# Designing a minibinder against the protease Prp

The target is the ribosomal processing cysteine protease Prp from Desulfitibacter.

Target sequence: MVIVKIIFKDKDNKEIVGFQIEGHAHFSQKGQDIVCSAVSVLAQTTIIGLGKYLCESSFNYSIKDGYLDCKLQNKLTSDENKAAQILLTTMYLGIQSIEESYASHVRILKEV

Starting binder sequence: GESISEELEESIADIIKELSKSRRKALAEILREYVDKLSELAEEDEEGAEVLEKVVRRIEEVIEELQ

Structure prediction before any mutation:
């Protein structure tokens, strides 16, 4: 099972500030599990997009065996934050669509 | 679930209205990469294709709002 934790800025659930993805055993099979591959594509493409629009100091990420995280820093400009919210929300909506069809394989958790 | 998605969709719709045309175009190009990579996965596995098409349609809605 892949666990996707979405970290919100406040309890209003309007602004995402980070995410974590756990459940690596399926990633080591490299494309054997379409669900894990789709979640990985969404997450890594999001990180690439953040790197194109944000300064390196505006966010951090880590990719390890069975674990991926990404977190925005506190000092984003208004323009940086707007781009980040578009990318992070698009990732969330994509993963939610996967969860709706594959709830036994993907689970989203929300954290503040 | 569903209420959180609605809050996030409303939030980015408001953000998109504040973006310049050049910024919207740049973001749409990146979101197109999501679509391209997901479509490639869907070609490799017909059983997963229906779910991936739903994901792609959801992303394409955001792309349409950016344009």
């Amino acid at each position: 099972m892949v666990i996707v934790k979405i970290i919100f800025k406040d309890k209003d659930n309007k602004e995402i500030v980070g995410f974590q993805i756990e459940g690596h055993a399926h990633f080591s099979q490299k494309g054997q599990d379409i669900v894990c591959s789709a979640v990985s594509v969404l997450a890594q493409t999001t990180i690439i997009g953040l790197g194109k629009y944000l300064c390196e100091s505006s966010f951090n990420y880590s990719i390890k065996d069975g674990y991926l995280d990404c977190k925005l820093q506190n000092k984003l400009t208004s323009d940086e934050n707007k781009a980040a919210q578009i990318l992070l929300t698009t990732m969330y909506l994509g993963i939610q669509s996967i969860e709706e069809s594959y709830a036994s394989h993907v689970r989203i958790l929300k954290e503040v | 679930g569903e209420s959180i998605s609605e809050e996030l969709e409303e939030s980015i719709a408001d953000i998109i209205k504040e973006l310049s045309k050049s910024r919207r175009k740049a973001l749409a190009e990146i979101l197109r990469e999501y679509v391209d990579k997901l479509s490639e996965l869907a070609e490799e596995d017909e059983e997963g294709a229906e779910v991936l098409e739903k994901v792609v349609r959801r992303i394409e809605e955001v792309i349409e709002e950016l344009q």

Every structure and outcome here is predicted by computer rather than measured.

## Round 1: What does alanine 26 to proline do?

The variant underperforms the starting design in silico by a wide margin. Ala26, in the binder's second helix, rests against the target's Tyr53 and hydrogen-bonds to it through the backbone. With proline, the binder cannot be placed with confidence. Proline adds bulk and lacks the amide hydrogen a helix relies on, so it may crowd Tyr53 or distort the helix. The starting sequence remains the working design.

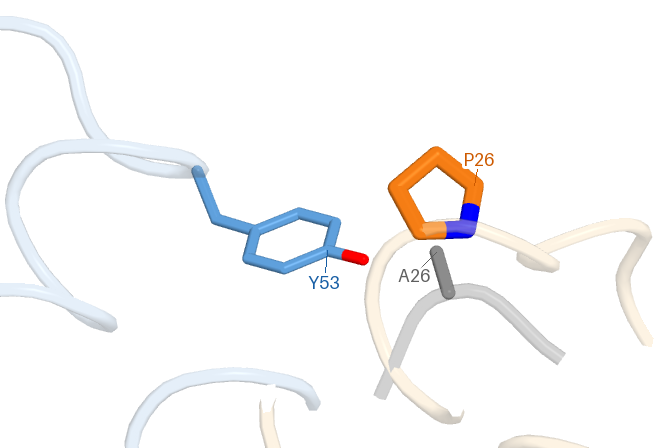
Alanine 26 to proline, overlaid on the earlier pose, with the old side chain gray, the new one orange and the target's Tyr53 blue. The close-ups each come from a single predicted structure, whose polar contacts are dashed; only those that persist from model to model count as bonds in the text.

## Round 2: How does arginine 58 to phenylalanine fare?

It underperforms badly in silico and is dropped. Arg58, in the binder's third helix, lies against the target's Leu93, while the variant has no reliable pose. A hydrophobic neighbor might seem to suit phenylalanine, but this spot may need a flexible chain with a charged tip.

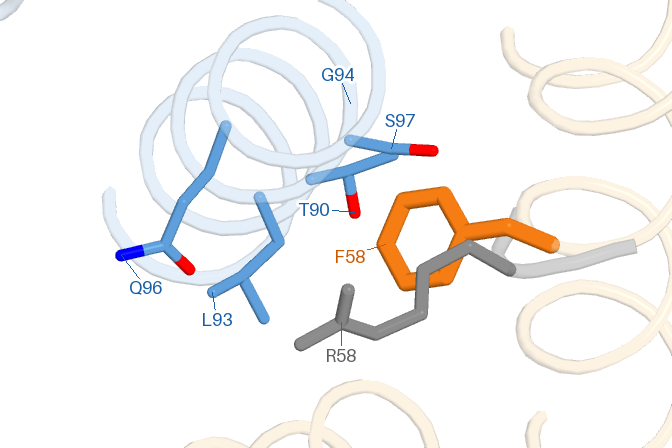
Arginine 58 to phenylalanine, near the target's Thr90, Leu93, Gly94, Gln96 and Ser97.

## Round 3: What comes of leucine 8 to tyrosine?

In silico, tyrosine underperforms, so leucine stays. From the binder's first helix, Leu8 nestles among the target's Phe8, Lys14, Ile16 and Tyr92. Tyrosine gives up Ile16, reaches Thr89 and Asn13, and hydrogen-bonds to the Asn13 backbone. Meanwhile, the binder's Ile4 loses the target's Asn13, Tyr92 and Lys110. The ring seems to win its new contacts at a neighbor's expense.

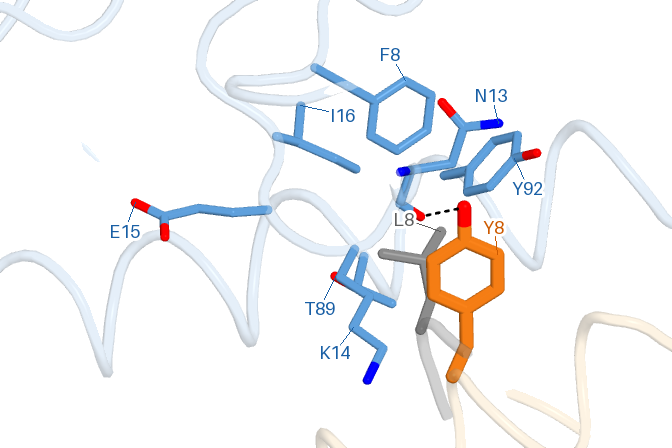
Leucine 8 to tyrosine, among target residues including Phe8, Asn13, Ile16 and Tyr92.

## Round 4: And leucine 8 to histidine?

Histidine also underperforms in silico and is set aside. Like tyrosine, it reaches the target's Thr89 and bonds to the Asn13 backbone, but it loses both Lys14 and Ile16. Elsewhere, the binder's Ile4 parts from Asn13, and its Ser11 and Tyr34 lose hydrogen bonds to the target's backbone. Both rings disturb nearby contacts, suggesting that leucine's shape matters more than an extra polar bond.

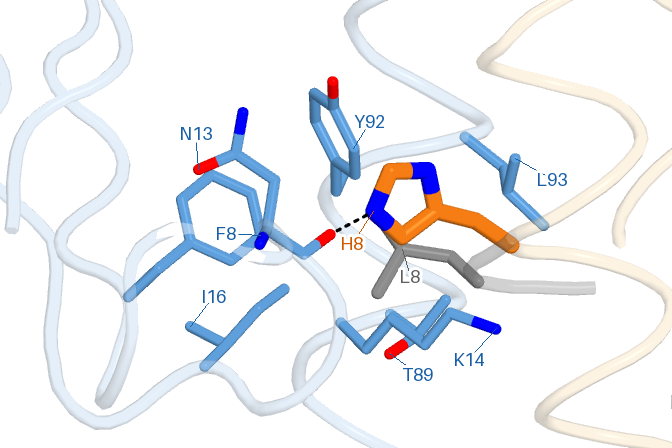
Leucine 8 to histidine, with target residues including Phe8, Asn13, Lys14 and Thr89.

## Round 5: What happens with glutamate 18 to leucine?

The two designs run about level in silico, and glutamate is retained. Glu18, at the end of the binder's first helix, forms a salt bridge with the target's Lys82. Leucine cannot pair with that charge and finds no lasting contact, and the binder adopts a different pose. That shift makes the worth of the salt bridge alone hard to judge.

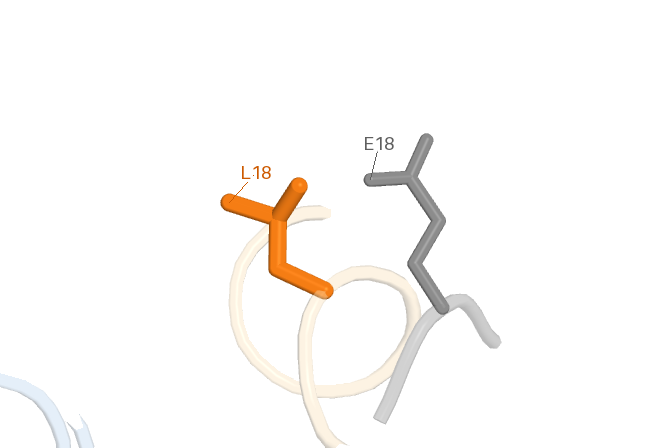
Glutamate 18 to leucine, with the old binder overlaid on the new pose and no target residue near enough to draw.

## Round 6: Where does isoleucine 59 to tyrosine lead?

This substitution underperforms sharply in silico and is discarded. Ile59, in the binder's third helix, sits against the target's Thr90. With tyrosine, no convincing arrangement of the complex emerges. The fit against this target helix may depend on isoleucine's compact, branched shape.

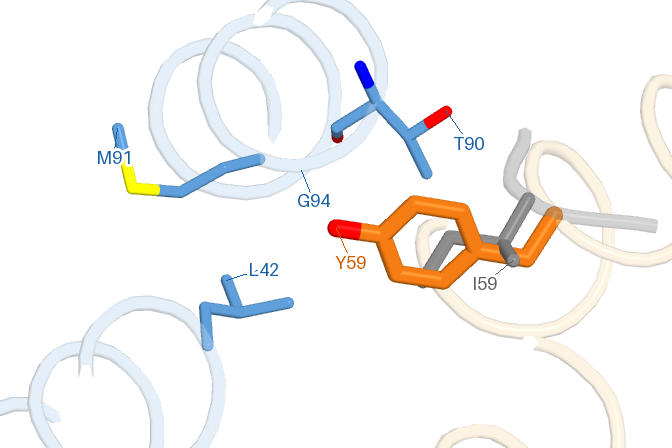
Isoleucine 59 to tyrosine, overlaid on the earlier pose beside the target's Leu42, Thr90, Met91 and Gly94.

## Round 7: What is the effect of valine 55 to tryptophan?

Tryptophan heavily underperforms valine in silico and is not kept. Val55, also in the binder's third helix, meets the target's Gly94 and Ile98, whereas the variant's placement is uncertain. Glycine has no side chain and lets another helix approach closely, which probably leaves too little room for an aromatic ring.

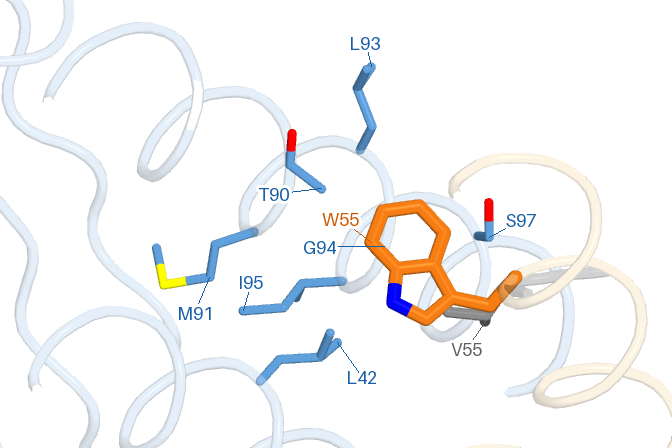
Valine 55 to tryptophan, superimposed on the earlier pose near target residues including Leu42, Met91 and Gly94.

## Round 8: How about isoleucine 59 to methionine?

The working design stands, because methionine greatly underperforms it in silico. Where the binder's Ile59 touches the target's Thr90, the variant gives no dependable pose to inspect. Methionine is hydrophobic too, so greasiness alone appears insufficient. Together with tyrosine, it points to a preference for a short, branched side chain.

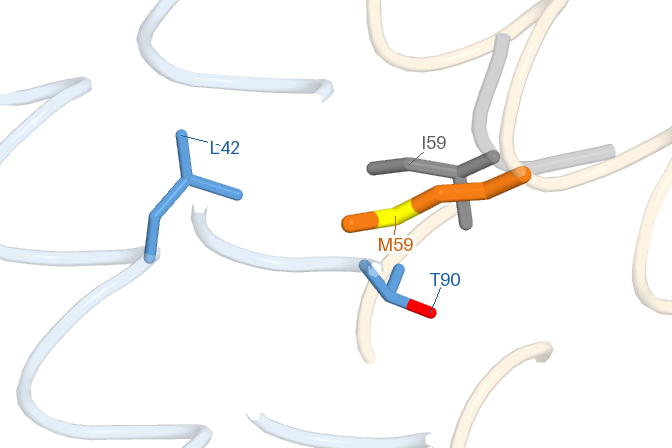
Isoleucine 59 to methionine, overlaid on the earlier pose with the target's Leu42 and Thr90.

## Round 9: What follows from glutamate 9 to serine?

Serine underperforms in silico, and glutamate stays. Glu9, in the binder's first helix, leans on the target's Leu93. The shorter serine only grazes it, and the binder's Leu8 also loses the target's Ile16. Although glutamate is charged, the carbon stretch of its side chain probably supplies useful packing.

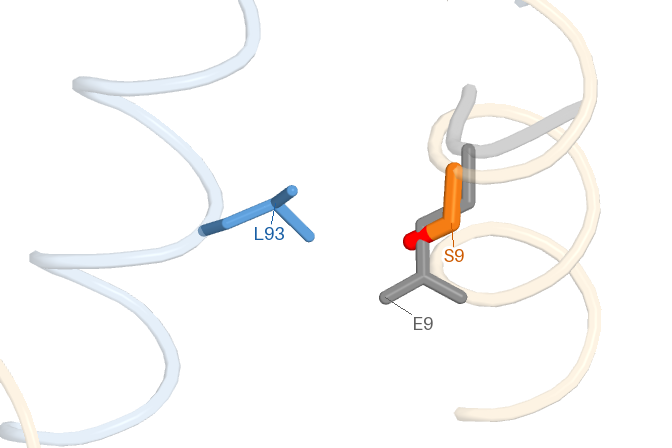
Glutamate 9 to serine, beside the target's Leu93.

## Round 10: How does valine 55 to phenylalanine compare?

It underperforms in silico, though less severely than tryptophan, and is left behind. Valine's fit against the target's Gly94 and Ile98 gives way to a complex too uncertain to interpret. Both results are consistent with a tight space at this point on the binder's third helix.

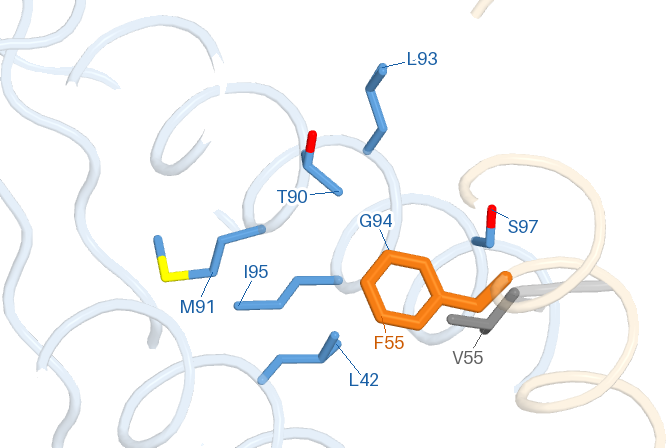
Valine 55 to phenylalanine, placed on the earlier pose near target residues including Leu42, Thr90 and Gly94.

## Round 11: What does arginine 23 to tyrosine bring?

By a large margin, the variant underperforms in silico, so arginine remains. Arg23, early in the binder's second helix, lies along the target's Tyr53 and forms a salt bridge with Asp79. Tyrosine yields no trustworthy pose. It could in principle stack on a ring, but it lacks the positive charge and flexibility that may let arginine serve both partners.

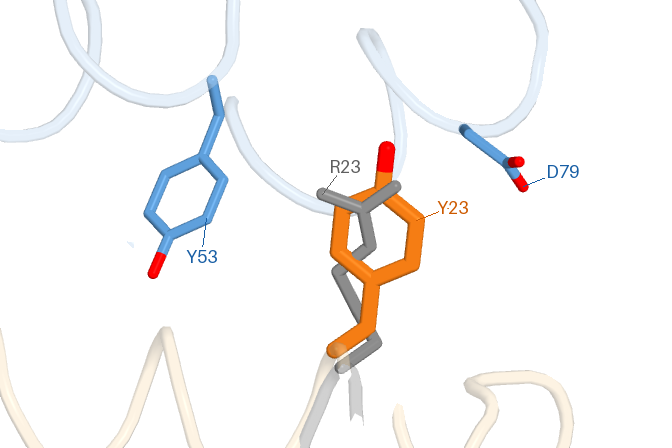
Arginine 23 to tyrosine, with the target's Tyr53 and Asp79.

## Round 12: What about alanine 26 to isoleucine?

Isoleucine strongly underperforms in silico and is rejected. The binder's Ala26 brings its backbone close enough to hydrogen-bond with the target's Tyr53, while the variant cannot be positioned reliably. Isoleucine keeps the amide hydrogen that proline lacks, so excess bulk is the simpler explanation for both.

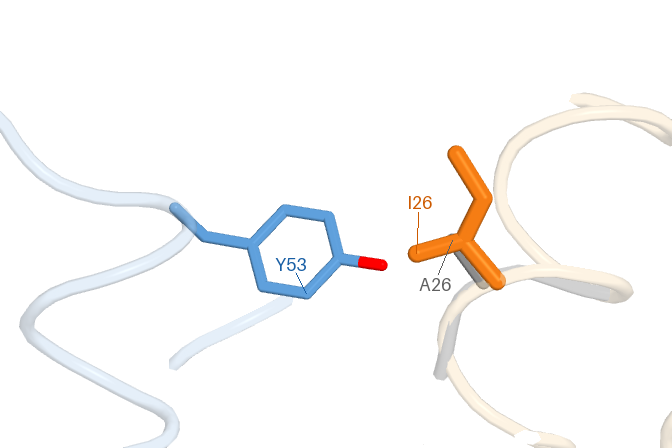
Alanine 26 to isoleucine, overlaid on the earlier pose next to the target's Tyr53.

## Round 13: How does leucine 38 to methionine turn out?

Methionine far outperforms leucine in silico and enters the working design. Leu38, in the binder's second helix, contacts the target's Ala38 and Val41. Met38 keeps both and extends to Leu42. Elsewhere, the binder's Tyr34 loses its contact with that same Leu42, and its Glu7 picks up the target's Asn13. The longer, flexible side chain plausibly fills this hydrophobic patch more completely.

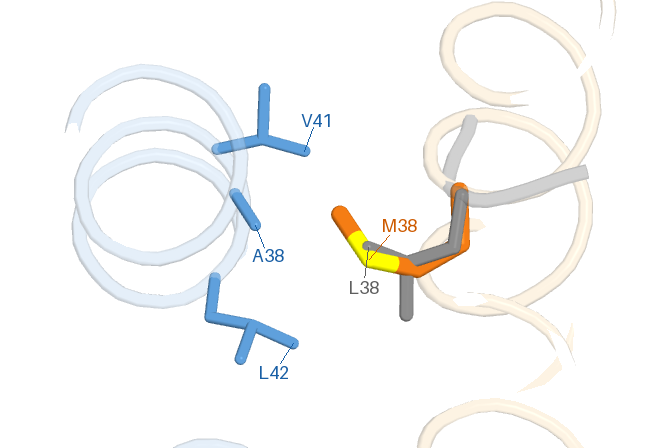
Leucine 38 to methionine, with the target's Ala38, Val41 and Leu42.

## Round 14: What does lysine 21 to proline do?

This variant outperforms the working design in silico, so Pro21 is carried forward alongside Met38. Position 21 sits at the start of the binder's second helix, and neither residue makes a persistent contact with the target, so contacts do not explain the gain. Proline is often comfortable in a helix's first turn and may steady the binder's own fold.

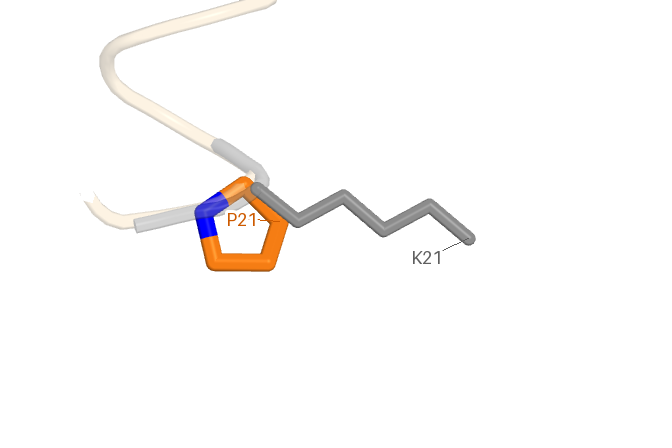
Lysine 21 to proline, with no target residue close enough to show.

## Round 15: What comes of glutamate 7 to methionine?

In silico it underperforms by a long way, and glutamate is kept. Glu7, in the binder's first helix, only brushes the target's Asp12, Asn13 and Lys14. Methionine settles against Lys14, while the binder's Val51 gains the target's Ile98 and its Glu18 stops packing against Lys82. These modest shifts hardly account for so large a drop, though an acidic residue may better suit a polar loop bearing a lysine.

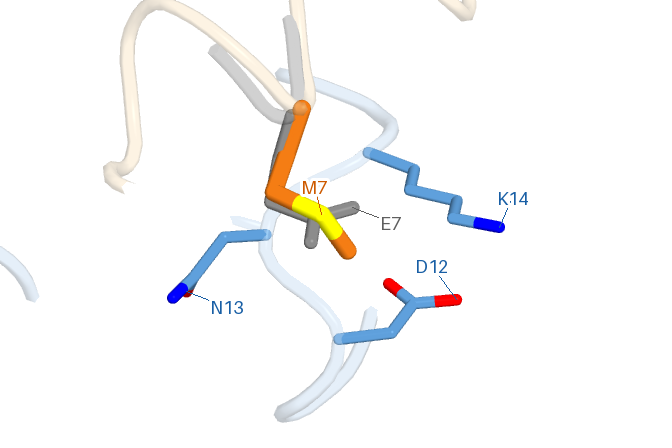
Glutamate 7 to methionine, beside the target's Asp12, Asn13 and Lys14.

## Round 16: How does alanine 26 to glycine fare?

Glycine outperforms alanine in silico and joins Pro21 and Met38 in the working design. It gives up packing against the target's Tyr53 but preserves the backbone hydrogen bond, and the binder's Glu7 gains a salt bridge with the target's Lys14. Glycine usually costs a helix some stability. Here, as proline and isoleucine also suggest, leaving room for Tyr53 may matter more.

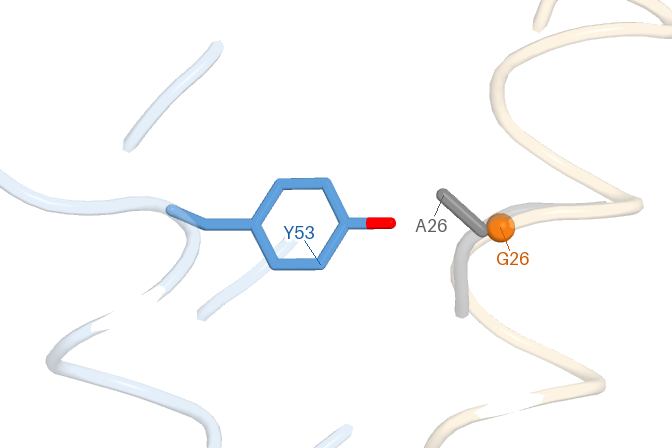
Alanine 26 to glycine, next to the target's Tyr53.

## Round 17: What happens with tyrosine 34 to methionine?

The result is roughly a tie in silico, and tyrosine stays. Tyr34, in the binder's second helix, touches the target's Leu42 again in the working design, along with Thr45, Thr46, Thr90 and Met91. It also hydrogen-bonds to Thr46 and the Leu87 backbone. Methionine retains only Leu42 and Thr45, while the binder's Glu7 adds packing against the target's Lys14. The contacts leave it unclear why losing so much costs so little.

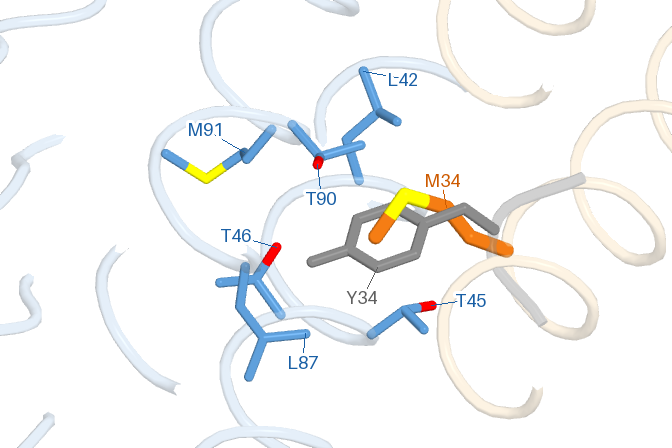
Tyrosine 34 to methionine, among the target's Leu42, Thr45, Thr46, Leu87, Thr90 and Met91.

## Round 18: Where does lysine 37 to glycine lead?

Glycine performs much like lysine in silico and is not adopted. Lys37, further along the binder's second helix, rests on the target's Val41, which glycine scarcely reaches. That contact seems to contribute little, perhaps because the binder's Met38 also covers Val41.

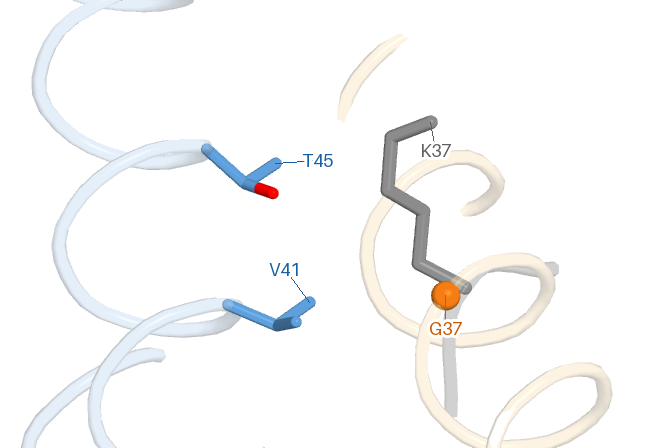
Lysine 37 to glycine, near the target's Val41 and Thr45.

## Round 19: What is the effect of arginine 58 to lysine?

Neither clearly outperforms the other in silico, so the working design keeps arginine. From the binder's third helix, lysine lies against the target's Leu93 just as arginine does. Set beside phenylalanine's poor showing, this suggests that a long, flexible, positively charged side chain suits the position.

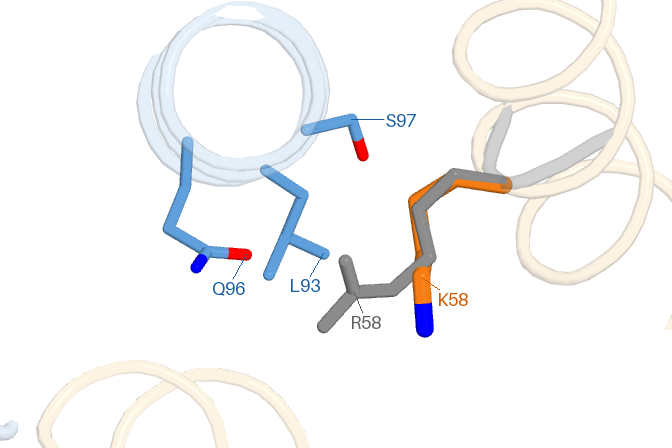
Arginine 58 to lysine, with the target's Leu93, Gln96 and Ser97.

## The final design

The best design overall carries three substitutions: leucine 38 to methionine, lysine 21 to proline and alanine 26 to glycine. It far outperforms the starting design in silico, and its interface is predicted with confidence.

Final binder sequence: GESISEELEESIADIIKELSPSRRKGLAEILREYVDKMSELAEEDEEGAEVLEKVVRRIEEVIEELQ

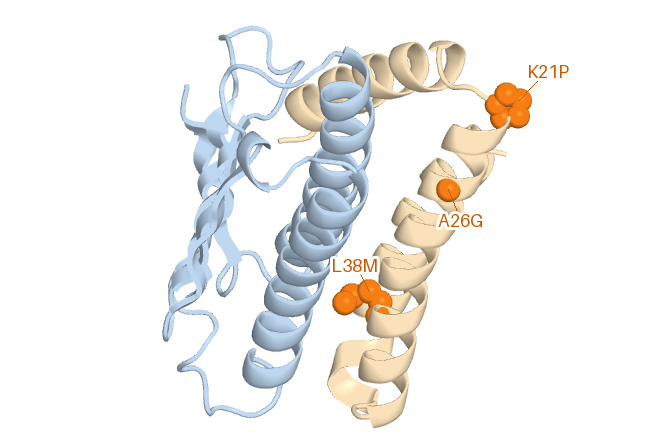
The final complex, with the target pale blue, the binder pale orange and the side chains that differ from the start as orange spheres.

## What Prp wants from a binder

The predictions favor closely fitted hydrophobic side chains along the target's helices. Methionine at binder position 38, spanning the target's Ala38, Val41 and Leu42, gives the largest gain. The binder's Val55 and Ile59 suit the surface around the target's Gly94 and Thr90, and its Leu8 suits the patch by the target's Phe8, Ile16 and Tyr92. The binder's Ile12, Ile15, Leu27, Ile30 and Leu41 also line the modelled interface, though they go untested.

Around the target's Tyr53, the models prefer glycine at binder position 26 and arginine over tyrosine at 23. They also favor keeping glutamate at 7 and 9, arginine or lysine at 58, and proline at 21, away from the interface. Positions 18, 34 and 37 each tolerate the one replacement tried, so a well-connected residue is not always essential.

The changes to avoid, on these predictions, are rings at binder positions 8, 55 and 58, tyrosine or methionine at 59, methionine at 7, serine at 9, and side chains bulkier than alanine at 26.